The target was a glycosyltransferase family 2 protein from the Bacillus subtilis group, possibly a single domain of it.

Target sequence: MYKPCDKKTIVSFTMVKNEADIIEVFIRYNLKFLDHMFISINRPNDETRTILQNLLNEGLPITLWEDDDPSFEQNKKTTEAYHKISKEFNFDAIIFWTPMSLYMEI

Starting nanobody, numbered sequentially along the chain: QVQLQESGGGLVQAGGSLRLSCAASGSVSSDNTMTWYRQAPGKQREWVATMTRSGRINYASSVEGRFTLSRDNAKNTVYLQMNSLKPEDTAVYYCNLYQDDGTYWGQGTQVTVSS

Co-folded model of the target and the binder:
């Protein structure tokens, strides 16, 4: 007999560009409440990519991919990310955030 | 502190099966995420399968339908049952545990699939 788990698997998707000063704190804080974070990296020119790669190599439950498209098509890119994540990962809920919006929700 | 020990690797012919184990000892939280990764020579480490803190199981598309992740909570051990093995599954398989006090890695177990 199947019984649903009491806990929910909650994931997030975030698009980032130049967020080197806050991205590590953002990820470590969110992973206290999330099971996995998916991060799209859009052509940064600061240390954002390096910091994210170091967190991945540390073994944090995150997935990174590169977005080389210079256009800012947030709705389209978010929809594509949702489809990609839904095909590859089982979750109960997905949250779409920017690093700025997390700090405002406290 | 948590220590992870992988076992069960070896040499197997294509189409065969292996069962990997990852035993966790020390201060293991009941709220942890356990993940298998693999790394072939000259390639980046590849995600294989994850059991989340809520008990949901996720597989990489390259192994879905062939690999099965399971857990024995009494032994703090996860198992990766690998069936229908292919030469491209050849890699060192690593166990990772993520919990509130940090992340932990095992030292890896070699899986070699001959054609």

All structures and binding effects described here were predicted by computation, and none was measured.

The first mutant combined S54V in the binder's CDR2 with Y98W in CDR3, and it ranked worse than the starting design. S54 had rested against target K7 and K8 and hydrogen-bonded to T9, while Y98 had lain on target L31, L60 and P61. Valine has no hydroxyl and tryptophan needs more room, so either swap could explain why the mutant found no reliable placement.

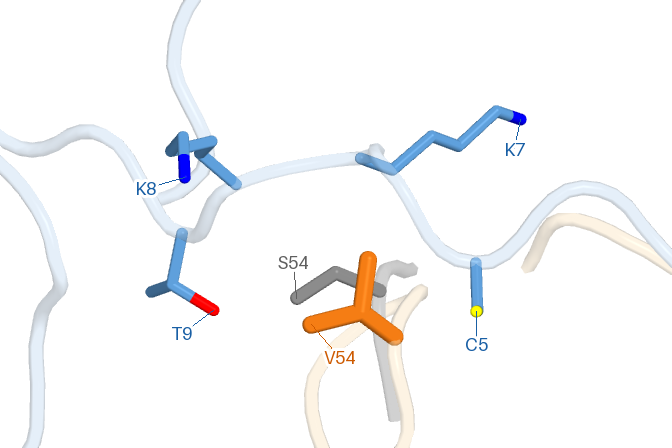
S54V near target K7, K8 and T9, with the old side chain gray, the new one orange and target residues blue. The close-ups each come from a single predicted structure, whose polar contacts are dashed; only those that persist from model to model count as bonds in the text.

Pairing R53M with Y59N, both in CDR2, gave a worse rank and an uncertain binding geometry. R53 had formed a salt bridge with target D35 and hydrogen bonds to the backbone of L31 and L34, which methionine cannot reproduce. Y59 had only grazed target E88, making R53M the likelier cause, though it was not tested alone.

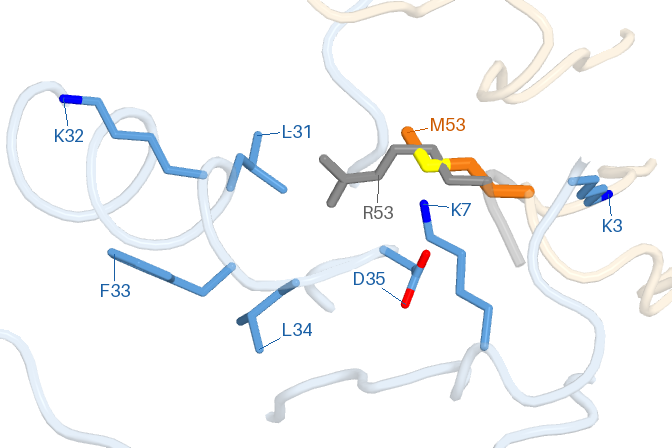
R53M beside target L31, L34 and D35.

S54W with N58Y ranked worse. In CDR2, N58 had sat against target F89 and N90 and hydrogen-bonded to the N90 backbone. Both swaps put large rings where small polar residues had met target loops, and the complex could not be modelled dependably.

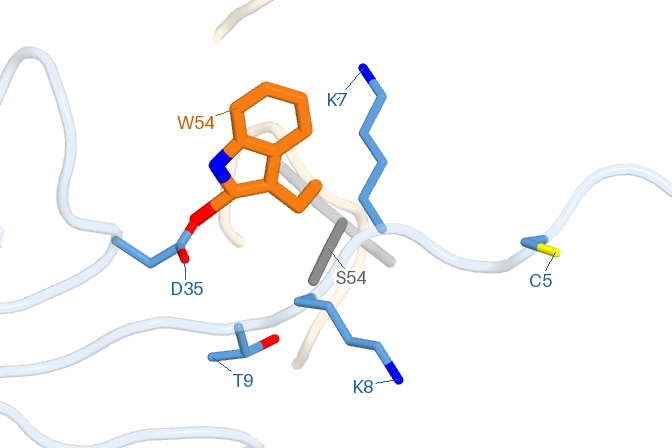
S54W near target K7, K8 and T9.

The next mutant carried S54N and Y98E and ranked worse, with no settled position on the target. Asparagine kept position 54 polar but may not have matched serine's bond to target T9. Glutamate brought a charge to the nonpolar patch of target L31, L60 and P61, which could also have been responsible.

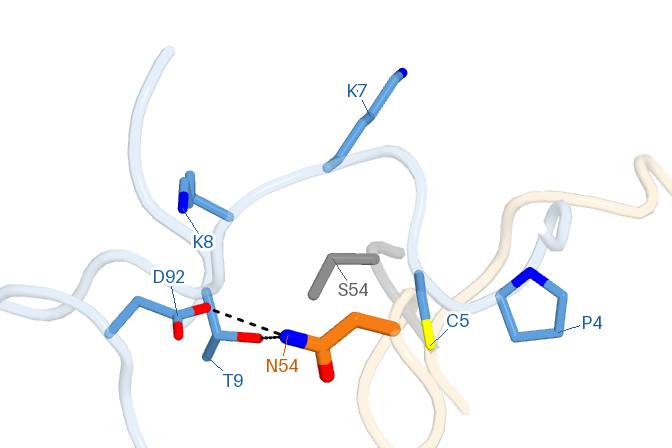
S54N near target K7, K8 and T9.

A worse rank followed S54I and R56F, both in CDR2. R56 had lain along target T9 and N90 and formed a salt bridge with D92. The swaps left both side chains unable to hydrogen-bond in a polar region, but the placement was too doubtful to show which mattered.

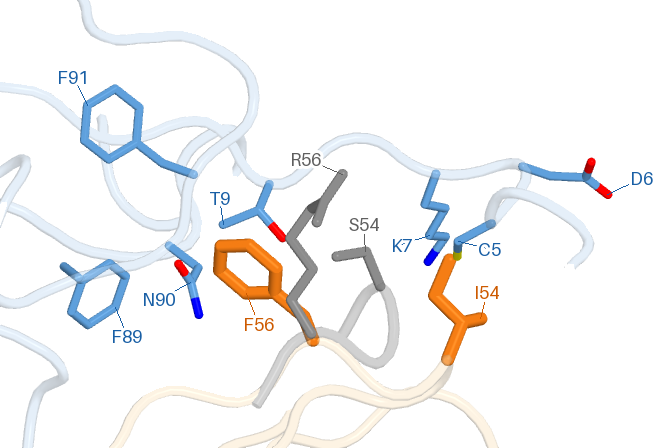
R56F and S54I, overlaid on the earlier design's pose, near target K7, T9, F89 and N90.

N58F together with the CDR3 swap T103N ranked worse. T103 had hydrogen-bonded to the backbone of target E58 and touched G59. Asparagine might not have reached that backbone in the same way, and phenylalanine removed the amide facing target N90. No trustworthy complex emerged to separate the effects.

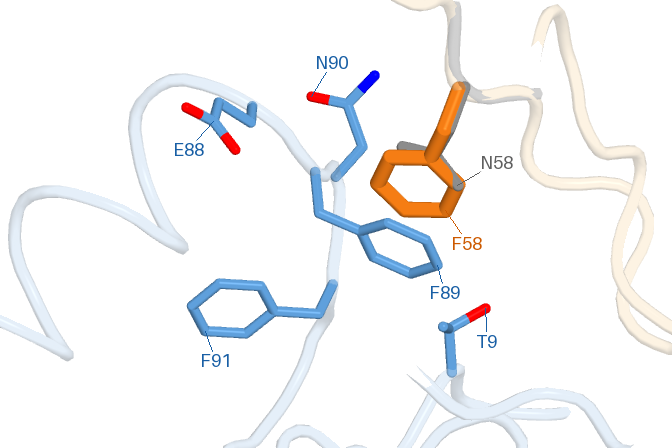
N58F, overlaid on the earlier design's pose, near target F89 and N90.

On its own, N58L ranked worse and left the binder's position unresolved. Leucine is close to asparagine in size but nonpolar, so polar contact around target N90 probably mattered more than extra hydrophobic surface against F89.

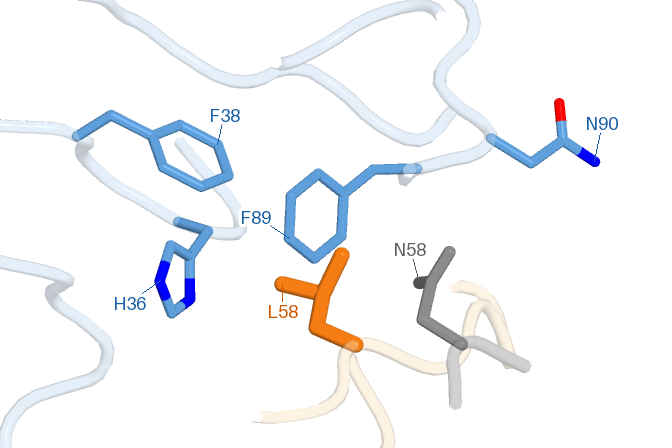
N58L beside target F89 and N90.

The CDR2 swap T52Q ranked worse as well. Threonine had hydrogen-bonded to target T9. The longer, more flexible glutamine may have been unable to keep that bond or offer useful packing instead, and it gave no convincing complex.

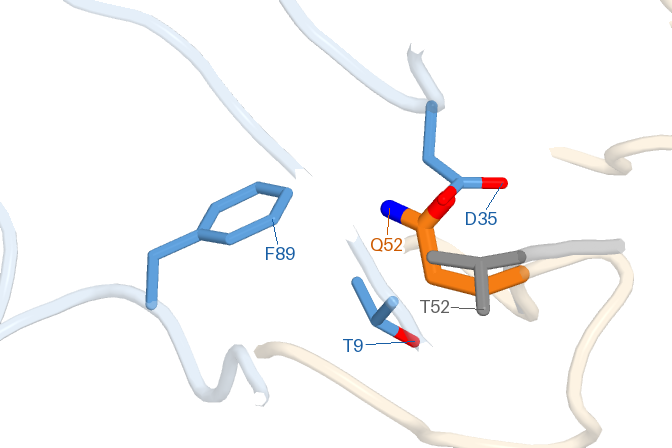
T52Q among target T9, D35 and F89.

N96K, in CDR3, ranked worse. N96 had only brushed target G59, so its contacts did not explain the outcome or the lysine mutant's uncertain placement.

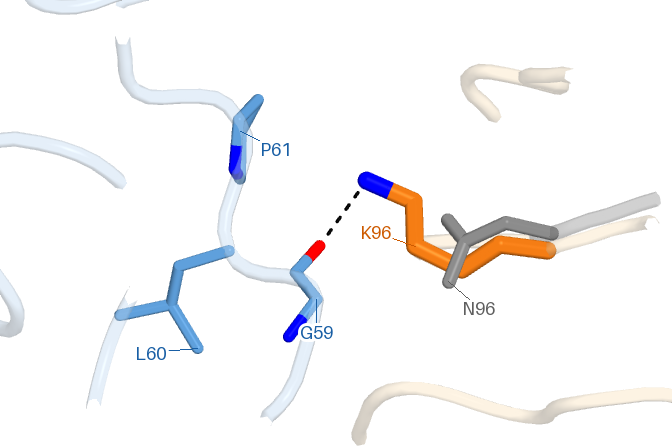
N96K near target G59, L60 and P61.

With R56T alone, the design ranked better and became the current lead. Threonine gave up the salt bridge to target D92, stayed against T9 and N90, and hydrogen-bonded to K3 and T9. Its neighbours shifted too. Binder T52 and the S54 backbone bonded to target D35 as both residues lost their bonds to T9, and R53 exchanged its D35 salt bridge for a bond to the F33 backbone. A short hydroxyl side chain apparently suited this spot better than a long charged one.

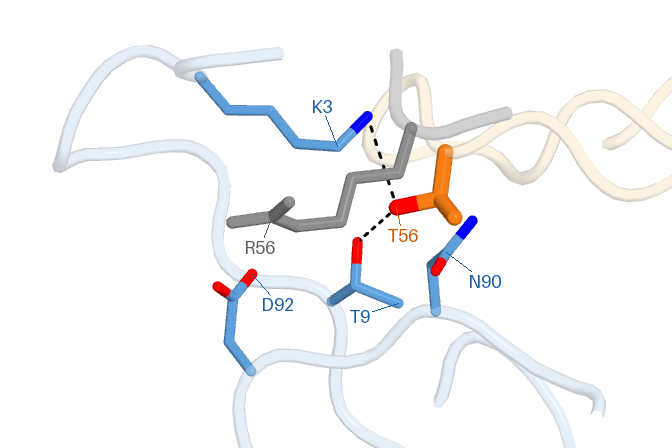
R56T with target K3, T9, N90 and D92.

Made on this new lead, T52R ranked far worse. T52 had been touching and hydrogen-bonding to target D35. Arginine might seem a natural partner for that aspartate, but no credible complex formed, perhaps because a long cation fitted poorly next to binder R53.

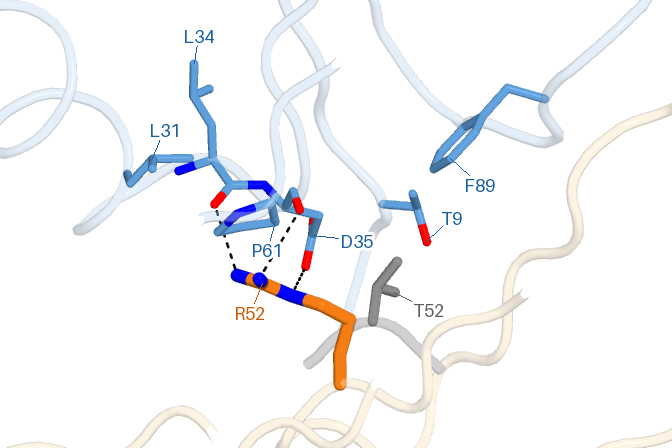
T52R near target T9, D35 and F89.

Y98H also ranked far worse than the current lead, with the binding geometry in doubt. Histidine is smaller and more polar than tyrosine, and probably covered target L31, L60 and P61 less well. This swap showed that position 98 was sensitive by itself.

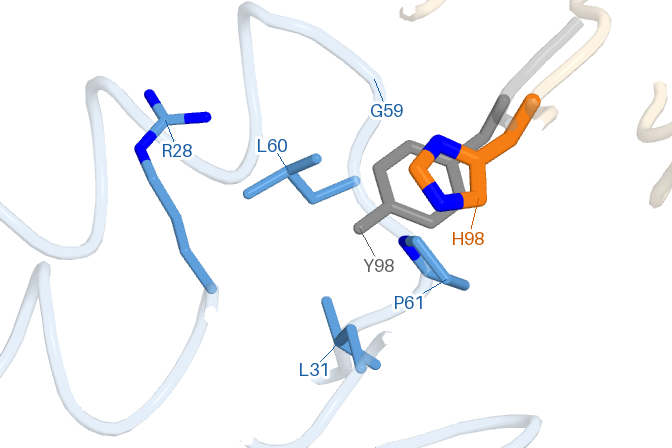
Y98H facing target L31, L60 and P61.

A far worse rank came from T103H too. In the current lead, T103 had leaned on target E58 and hydrogen-bonded to its backbone at the end of a helix. Such a close approach likely suited a compact hydroxyl side chain better than an imidazole ring, although the mutant could not be placed reliably.

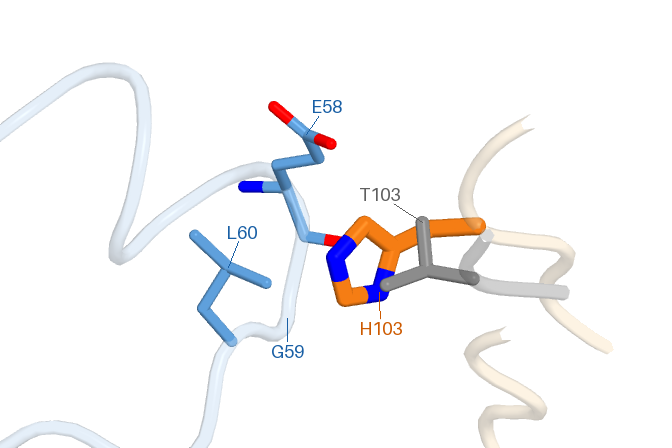
T103H beside target E58, G59 and L60.

T52F ranked better and took over as the current lead. Threonine's hydrogen bond to target D35 was lost, but the ring settled against T9, D35, the strand residue H36 and F89. Binder R53 regained its D35 salt bridge while releasing the backbone of K32 and F33. S54 traded a bond to the K8 backbone for its original one to T9, and N58 gained contact with N90. Given the glutamine and arginine results, this site seemed to reward a flat aromatic surface rather than length alone.

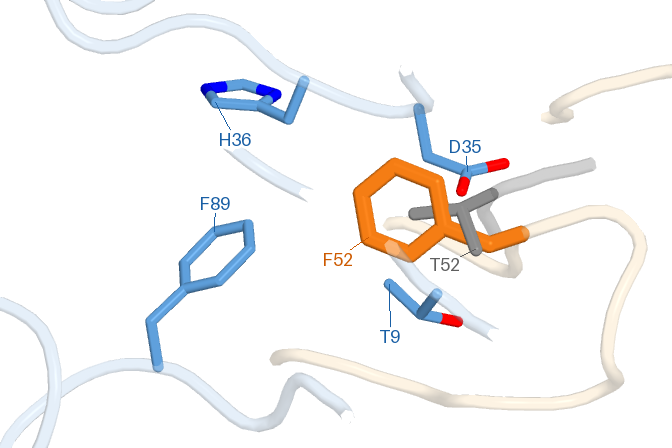
T52F among target T9, D35, H36 and F89.

The mutant combining F52Y with the CDR3 swap D101G ranked better again, and both swaps were carried forward. Tyrosine kept the ring against target T9, D35 and H36 and added a hydrogen bond to H36, though F89 dropped out of its contacts. D101 had made no lasting contact, whereas glycine just reached target R28, and nearby binder T103 gained contact with E58. The new hydrogen bond, a more pliable CDR3, or both could have helped.

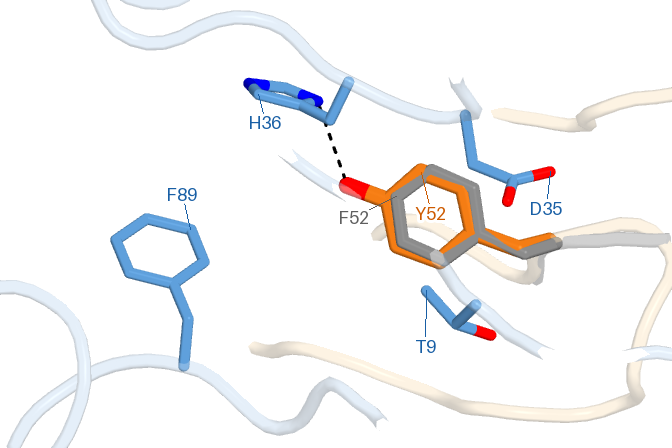
F52Y among target T9, D35, H36 and F89.

D31M in CDR1, made along with the reversal G101D, ranked worse than the current lead. Methionine still touched target K7 but could not form aspartate's salt bridge with it. The restored D101 had no stable partner, and binder T103 lost its packing against target E58 and L60. Either the missing charge pair or the looser CDR3 contact could account for the decline.

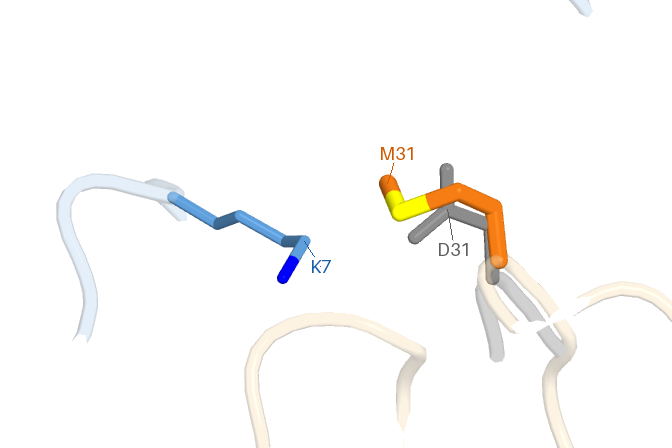
D31M beside target K7.

N58D ranked worse. Aspartate kept the contact with target F89 and the hydrogen bonds to N90, including its backbone, but no longer packed against N90. The contacts changed little, so the cost may have come from placing a charge in the interface. Together with the leucine result, this pointed to a preference for a neutral amide.

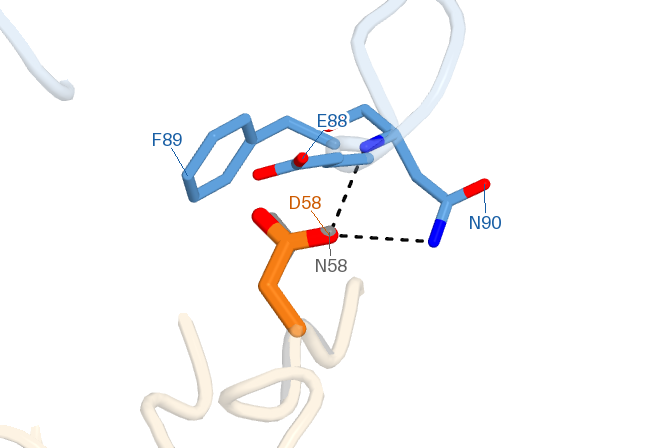
N58D near target E88, F89 and N90.

The CDR1 swap S30Q left the rank about the same and was not kept. Serine and glutamine each only skimmed target K7, consistent with a position at the rim of the interface.

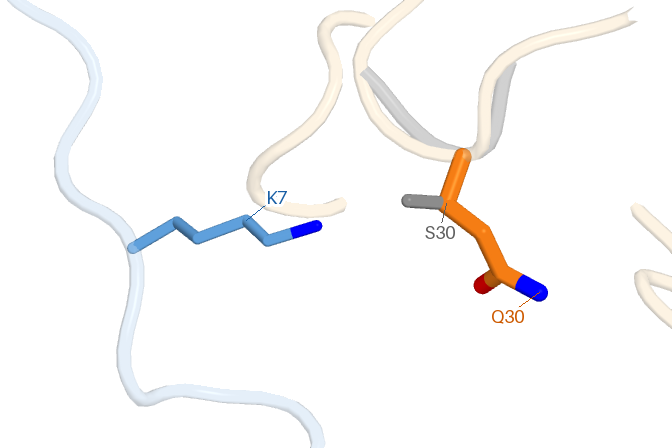
S30Q near target K7.

The best design overall carried T52Y, R56T and D101G. It ranked far better than the starting nanobody, and its interface was predicted with confidence.

Final sequence: QVQLQESGGGLVQAGGSLRLSCAASGSVSSDNTMTWYRQAPGKQREWVATMYRSGTINYASSVEGRFTLSRDNAKNTVYLQMNSLKPEDTAVYYCNLYQDGGTYWGQGTQVTVSS

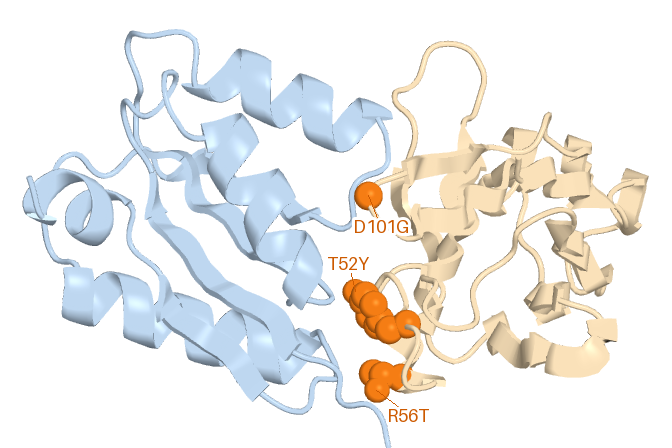
The final complex, with the target pale blue, the binder pale orange and the side chains that differ from the start as orange spheres.

Against this target, the predictions favored an interface built mainly on CDR2. Binder position 52 did best with an aromatic ring against target T9, D35 and H36, with tyrosine able to bond to H36. Position 56 preferred threonine beside target T9 and N90, even at the cost of a salt bridge. Position 58 favored asparagine against target F89 and N90, next to a bond from the binder's I57 backbone to N90 and framework W47's contact with F89. The best design also kept S54 bonded to target T9, R53 paired with D35, and CDR1 D31 paired with K7, though none of these was changed alone.

On the CDR3 side, the predictions favored tyrosine at 98 over target L60 and P61, and compact threonine at 103, which joined framework W105 in bonding to the target's E58 backbone. Glycine at 101 belonged to the best design, but its own contribution was never isolated. The swaps predicted to be worth avoiding were glutamine or arginine at 52, leucine or aspartate at 58, lysine at 96, and histidine at 98 or 103. Replacing S54, or putting a ring at 56 or 58, also accompanied worse ranks, but only in paired swaps.